# Designing a minibinder against a bacterial rubrerythrin family protein

The surface this binder covers is largely helical, with aromatic and aliphatic side chains lying among charged ones. It belongs to a bacterial rubrerythrin family protein, and the 94-residue minibinder meets it with its second and third helices and the loop between them. Every structure and every conclusion about binding here comes from computation, not measurement.

Target sequence: MTEFKGSKTEANLQTAFAGESQARNKYDYFASKAKKEGYEQIAAIFQETALNEKEHAKLWFKHLQGGSIHDTADNLRQAYEGE

Starting binder: SNFSEEAILAVAESPDIAELLRGMAEVVEEARKAVSAIIGSELREKLKDVVLDFISTHIIIFRYFRERLPGEAAREFVQGMIEELRRLAEELES

Predicted complex (target, then binder):
């Protein structure tokens, strides 16, 4: 039931969110370098992805913090049985 | 693509689930675009690890949400997205 908090699943997710934040910074950096080197298409893709990652992070957080994915009983049962 | 709005609405039991699946499908499309852009480029080796990190991070996030989704159809839909992300990573590494 409280397996999410302090669990290996929560630790893996926290690591993934840290990696997502670092990836966004790397995407901005490589977009800038690609643009300076004349790779405009690659730069645009990385710029757009970096912007979208910010909105996706908000979406993940919304649904993780007690979002409306499913009723509480089914979510707890599913998390408990899925381990 | 396999993860169209029509396909999402077929498996989503609520607007909130559809919203989540839509965001996941957007990530898959972003990964497809990134791999397609770099795989034939002279920047492939410089950018490969950045794109692979993006993919692996989202596989972890998607796996967590799959475990919390209410129906088998929605869980299978997310599993399909995870498998596509794995395919893209394999393509980039090959």
């Amino acid at each position: 039931m409280t397996e999410f908090k302090g669990s290996k699943t929560e630790a893996n997710l926290q690591t993934a969110f840290a990696g997502e934040s670092q990836a966004r910074n790397k995407y901005d950096y490589f977009a800038s370098k690609a643009k300076k080197e004349g790779y405009e298409q690659i730069a645009a893709i990385f710029q757009e992805t970096a912007l979208n990652e910010k909105e996706h992070a908000k979406l993940w957080f919304k649904h993780l913090q007690g979002g409306s994915i499913h009723d509480t009983a089914d979510n707890l049962r599913q998390a408990y049985e899925g381990e | 693509s396999n993860f169209s709005e029509e396909a999402i609405l077929a498996v989503a039991e609520s607007p909130d689930i559809a919203e989540l699946l839509r965001g996941m499908a957007e990530v898959v499309e972003e990964a497809r675009k990134a791999v397609s852009a770099i795989i034939g480029s002279e920047l492939r080796e410089k950018l490969k690890d950045v794109v692979l990190d993006f993919i692996s991070t989202h596989i972890i996030i998607f796996r967590y949400f799959r475990e919390r989704l209410p129906g088998e159809a929605a869980r299978e839909f997310v599993q399909g997205m995870i498998e596509e992300l794995r395919r893209l990573a394999e393509e980039l590494e090959s």

Each mutant makes swaps in the binder and is compared with the running best, initially the starting design.

1. What happens with E19D, T57S, I61V and Y64K? Binder E19 meets target L59, K62 and H63, while T57, I61 and Y64 cover target A16, L13/W60 and T9/L13/L64, respectively. Predicted binding is much weaker, and no reliable pose emerges. Shortening three side chains and replacing a ring with a charge may remove too much contact at once.

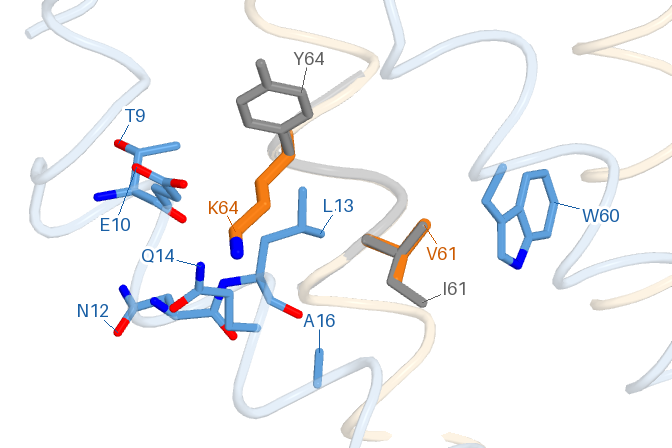
Y64K and I61V laid onto the earlier pose near target T9, L13 and W60, with old side chains gray, new ones orange and target residues blue. Each close-up shows one of several predicted models, with close polar atoms joined by dashes; the text counts only contacts that most of the models share.

2. How about A34Y, L47K, I61E and Y64I? Binder A34 grazes target I45, L47 rests on target F30 and F46, and I61 and Y64 share target L13. Predicted affinity is far lower, and the binder cannot be placed with confidence. Charges on two nonpolar patches are a plausible cause, since burying them costs their contact with water.

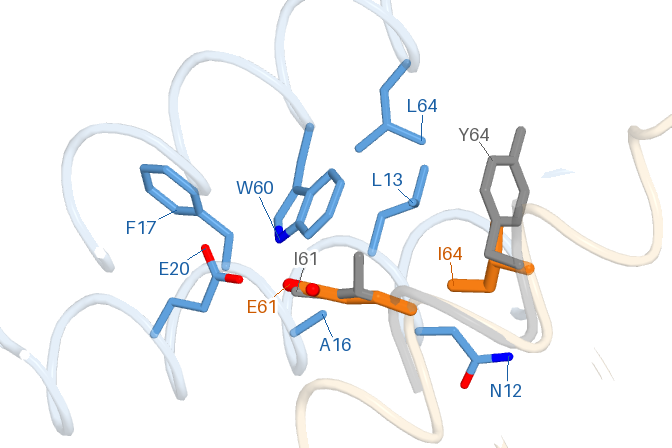
I61E and Y64I near target L13, W60 and L64.

3. What do E42P and T57R do? In the loop, binder E42 hydrogen-bonds to target Y39, and on the third helix T57 touches target A16. The pair is predicted to strengthen binding and becomes the running best. P42 lies against target Y39, while R57 keeps target A16 and reaches target Y27 with a hydrogen bond and E53 with a salt bridge. Arginine's reach and proline's rigidity could both help.

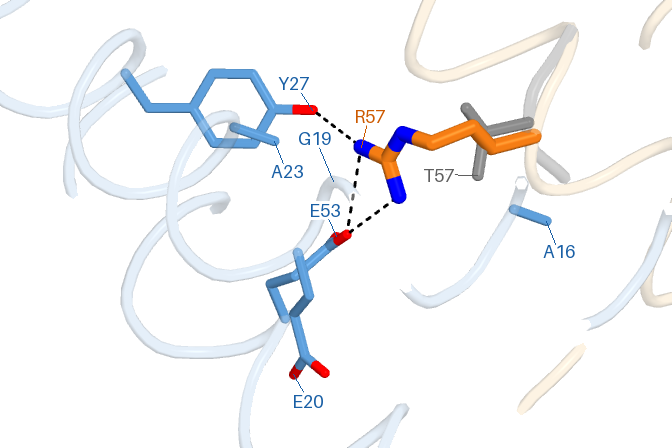
T57R among target A16, Y27 and E53.

4. And K33R with A34M? Both original binder residues, on the second helix, only brush target I45. This mutant is computed to be favorable and is carried forward. R33 leans on target I45 and pairs with target E48, and M34 settles against target I45, F46 and T49. Together they seem to fill an underused stretch of surface.

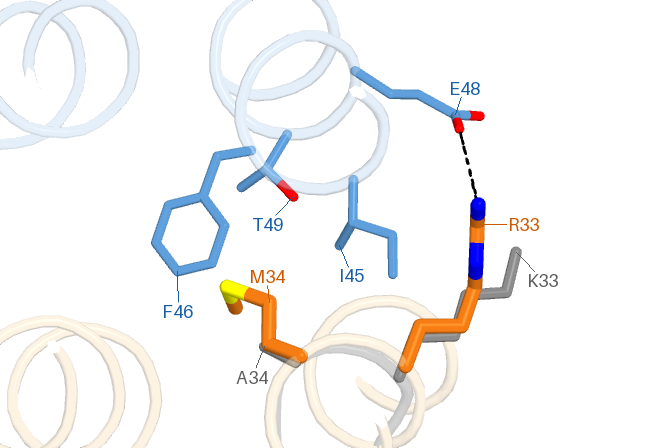
A34M and K33R beside target I45, F46, E48 and T49.

5. What follows from K46A and V50L? Binder K46 lies on target F30, close to the positive charge of target K33, and V50 touches target Y27 and F30. Predicted binding is essentially unchanged, so the running best stays. A46 nearly loses target F30, while L50 meets target K26, Y27 and F46. Gains and losses may cancel.

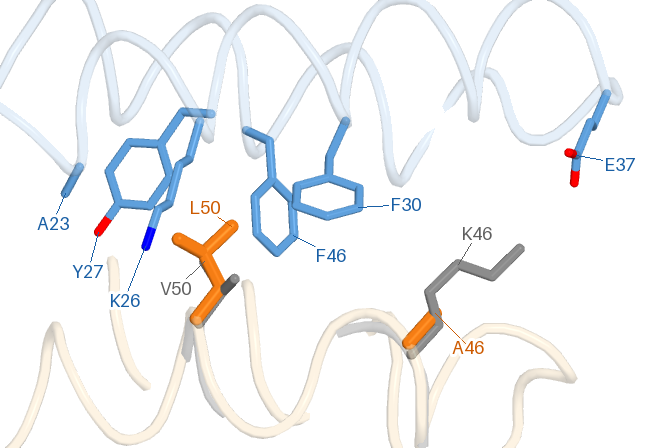
V50L and K46A near target K26, Y27, F30 and F46.

6. How do M34F, A37G, L43R and L47F fare? Binder M34 covers target I45, F46 and T49, A37 skims target I42 and I45, L43 touches target Y39 and I42, and L47 meets target F30 and F46. Predicted affinity is lower. F34 keeps the same partners, F47 adds target A34 and I42, and R43 trades target I42 for a salt bridge to target E37. These contacts do not explain the decline, though glycine may destabilize the second helix.

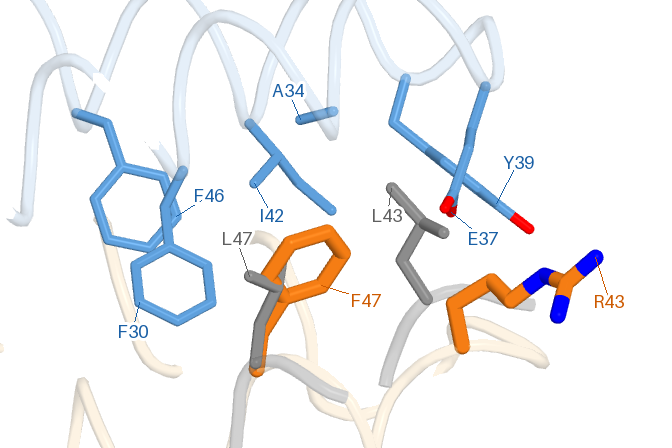
L47F and L43R near target F30, E37, Y39 and F46.

7. Does acid length matter in D16E and E30D? Binder D16 touches target H63, and E30 hydrogen-bonds to target N52. Predicted binding is about the same, and the mutant is set aside. E16 drifts from target H63, while D30 keeps its hydrogen bond and adds target T49. Either acid appears to serve at these positions.

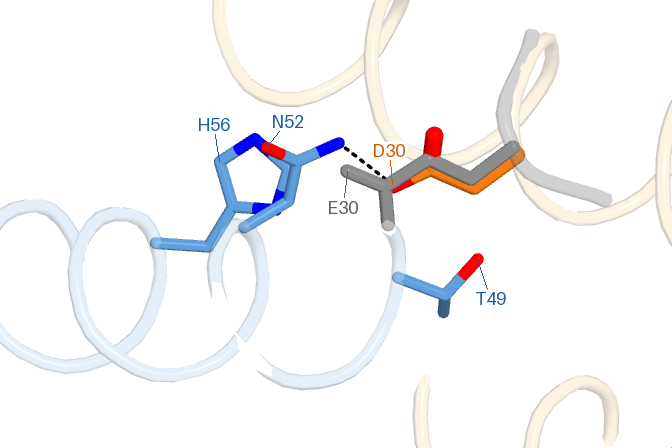
E30D beside target T49, N52 and H56.

8. What about M24V and A37D? Binder M24 rests on target W60, and A37 sits just off target I42 and I45. The swaps are predicted to weaken binding sharply. V24 still touches the tryptophan and D37 makes only glancing contact, so the contacts say little. An acid beside isoleucines may be costly, and both new residues suit helices less well.

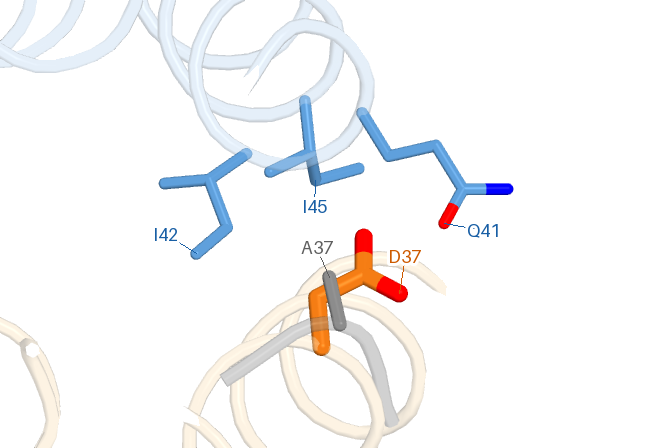
A37D near target Q41, I42 and I45.

9. Where do S41Q and L47I lead? Binder S41, in the loop, hardly reaches target Y39 and I42, while L47 lies on target F30 and F46. Predicted binding is reduced. Q41 now meets target Y39, but I47 loses target F30, and binder M34 loses target T49. Isoleucine's branching near the backbone may disturb the local fit.

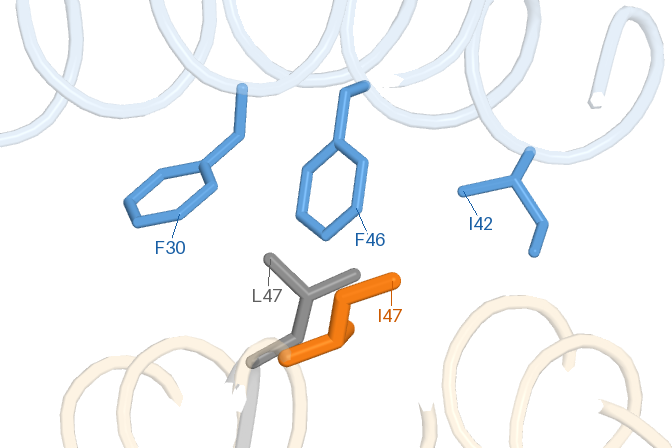
L47I near target F30, I42 and F46.

10. What comes of M24F and M34S? These binder methionines cover target W60 and target I45, F46 and T49, respectively. The mutant is computed to be strongly unfavorable. F24 stays on the tryptophan, but binder F62 comes off it, and S34 scarcely reaches its patch. Serine probably leaves a gap, and the new ring may also crowd its neighbors.

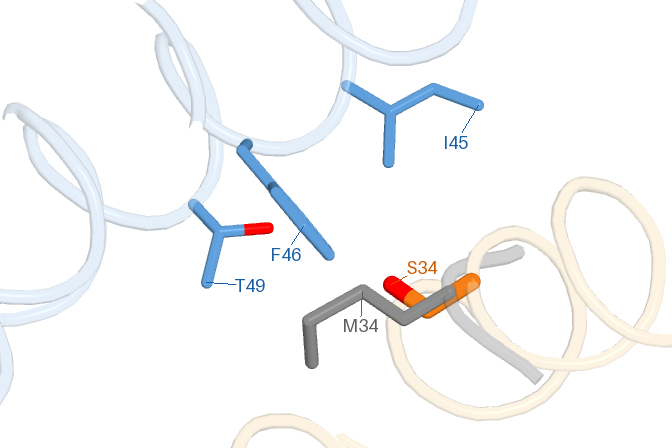
M34S facing target I45, F46 and T49.

11. What if D16E, E30D, L47G and V50L come together? Binder D16 and E30 meet target H63 and N52, L47 covers target F30 and F46, and V50 touches target Y27 and F30. Predicted binding is stronger, and this becomes the running best. The acids behave as before, and G47 gives up most of its contact. L50 spans target K26, Y27, F30 and F46, while binder L43 gains target F30 and I38 gains target F46. The other three swaps appeared in neutral mutants, so glycine may make room for leucine, though no mutant tests it alone.

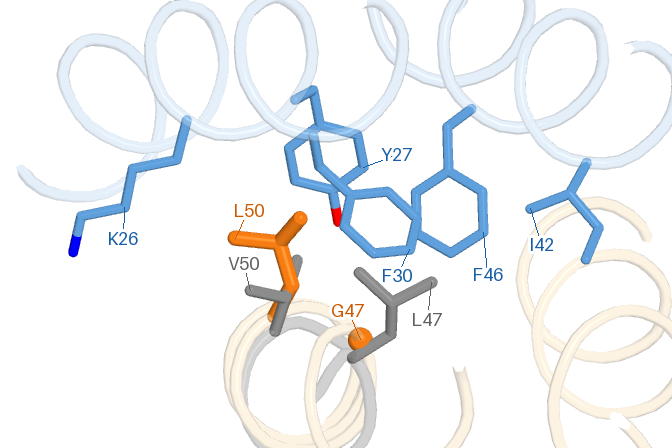
V50L and L47G near target K26, Y27, F30 and F46.

12. How does the interface take V27A and A37L? Binder V27 sits on target H56 and W60, and A37 is barely within reach of target I42 and I45. Predicted affinity hardly moves, and neither swap is kept. A27 only grazes target H56, whereas L37 lies against target Q41, I42 and I45. Packing gained in one place may offset packing lost in the other.

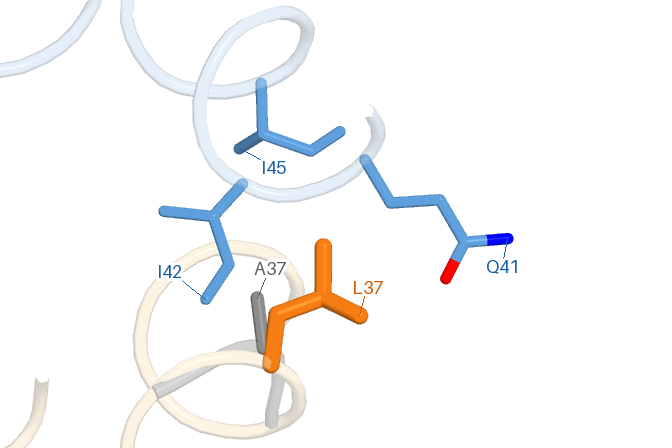
A37L beside target Q41, I42 and I45.

13. What is the effect of E19R, E26K, A37R and R57K? Binder E19 pairs with target K62, E26 hydrogen-bonds to target H56, A37 skirts target I42 and I45, and R57 pairs with target E53. Predicted binding is far weaker, with no trustworthy pose. Reversing two acids probably disrupts their polar contacts and sets R19 against a lysine, although the four swaps cannot be separated.

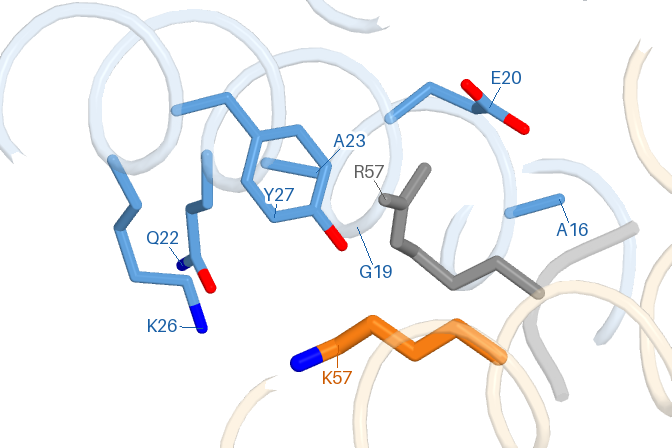
R57K near target A16, E20 and Y27.

14. And E19L, E26M, M34Y and Y64W? The two binder acids hold target K62, H63 and H56, M34 now touches target Y27, F46 and T49, and Y64 nestles among target F4, T9, L13, L64 and I69. Predicted binding is greatly reduced, and the placement is uncertain. Nonpolar replacements cannot make the acids' bonds, and the larger rings may not fit.

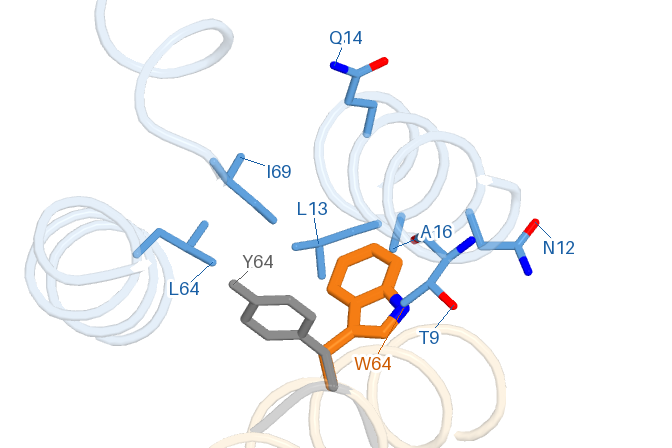
Y64W laid onto the earlier pose near target T9, L13, L64 and I69.

15. What do V27D and I60R bring? Binder V27 contacts target H56 and W60, and I60 contacts target N12. The pair is computed to be unfavorable. D27 hydrogen-bonds to target H56 but leaves W60, R60 hardly touches target N12, and binder E19 loses its bond to target H63. The new hydrogen bond apparently cannot repay these losses and the cost of a charge near tryptophan.

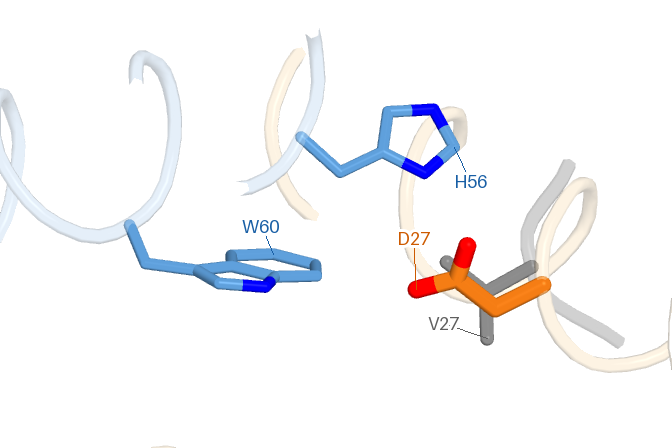
V27D beside target H56 and W60.

16. How do M24I, D30S, M34S and K46D turn out? Binder M24 touches target W60, D30 bonds to target N52, M34 covers target Y27, F46 and T49, and K46 pairs with target E37 near target K33. Predicted affinity is much lower, and no dependable pose is found. Serine at binder position 34 again accompanies a large drop, and D46 may be repelled by target E37.

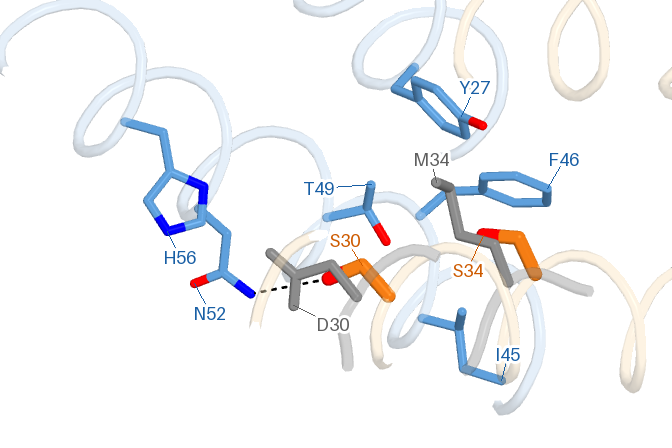
M34S and D30S near target F46, T49 and N52.

17. What happens with E16V, L43H, L50M and F65Y? Binder E16 brushes target H63, L43 covers target F30, A34, Y39 and I42, L50 spans target K26, Y27, F30 and F46, and F65 meets target W60, H63 and L64. The mutant is predicted to weaken binding greatly. V16 gains contact, M50 keeps its partners, and Y65 hydrogen-bonds to the target backbone. H43 bonds to target E37 but leaves A34 and I42, and binder K46 loses its salt bridge. Polar groups in nonpolar sites may cost more than their bonds return.

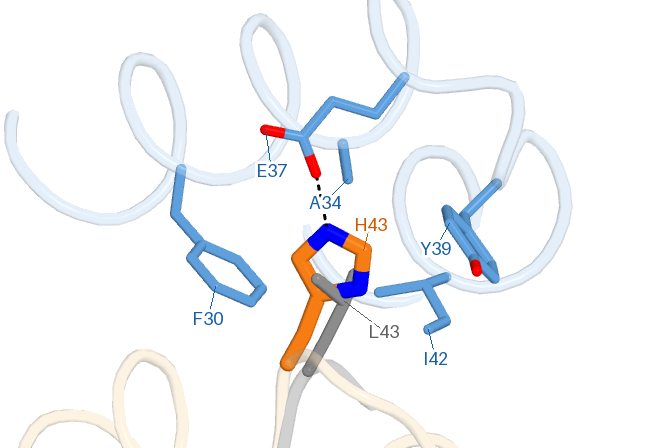
L43H among target F30, E37, Y39 and I42.

18. What about L43M and I61V? Binder L43 lies among target F30, A34, Y39 and I42, and I61 touches target A16 and W60. Predicted binding is effectively unchanged, and the running best stands. M43 keeps the same partners, while V61 holds only target W60. Staying nonpolar seems sufficient here, which suggests that I61V was not the main problem in the first mutant.

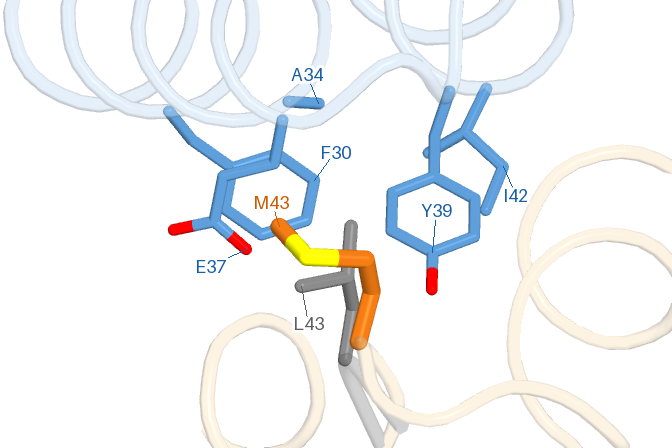
L43M among target F30, A34, Y39 and I42.

The overall best is mutant 11, carrying D16E, E30D, K33R, A34M, E42P, L47G, V50L and T57R. Its modelled interface is confident, and its predicted binding is far stronger than that of the starting design.

Final binder: SNFSEEAILAVAESPEIAELLRGMAEVVEDARRMVSAIIGSPLREKGKDLVLDFISRHIIIFRYFRERLPGEAAREFVQGMIEELRRLAEELES

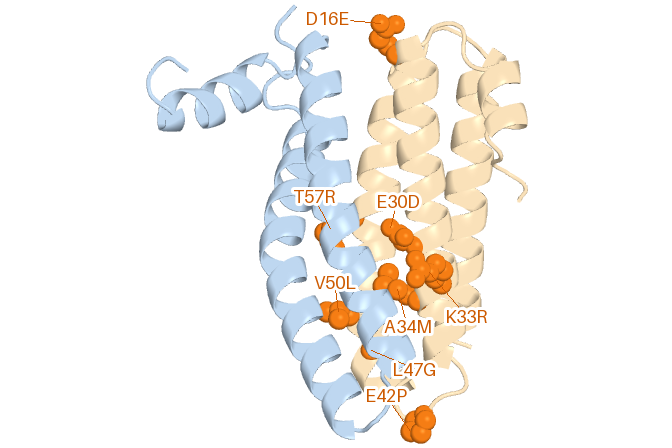
The final complex, with the target pale blue, the binder pale orange and side chains that differ from the start as orange spheres.

What does this target want from a binder? The predictions favor nonpolar cover over two regions. Around target Y27, F30, I42 and F46, they favor methionine at binder position 34, leucine or methionine at 43, and leucine at 50 together with glycine at 47. Around target W60, L13 and L64, they favor keeping binder L20, M24, F62, Y64 and F65, with small or medium nonpolar side chains at 27 and 61.

Around these regions, the predictions favor matched polar partners: binder E19 for target K62 and H63, E26 for target H56, an acid at 30 for target N52, R33 for target E48, and R57 for target E53. Binder P42 rests on target Y39.

The models disfavor mutants that put charged or polar groups on the nonpolar patches, replace binder E19, E26 or M24, or put serine or an aromatic ring at 34. Because swaps always came in groups, these are patterns across mutants rather than effects of single residues.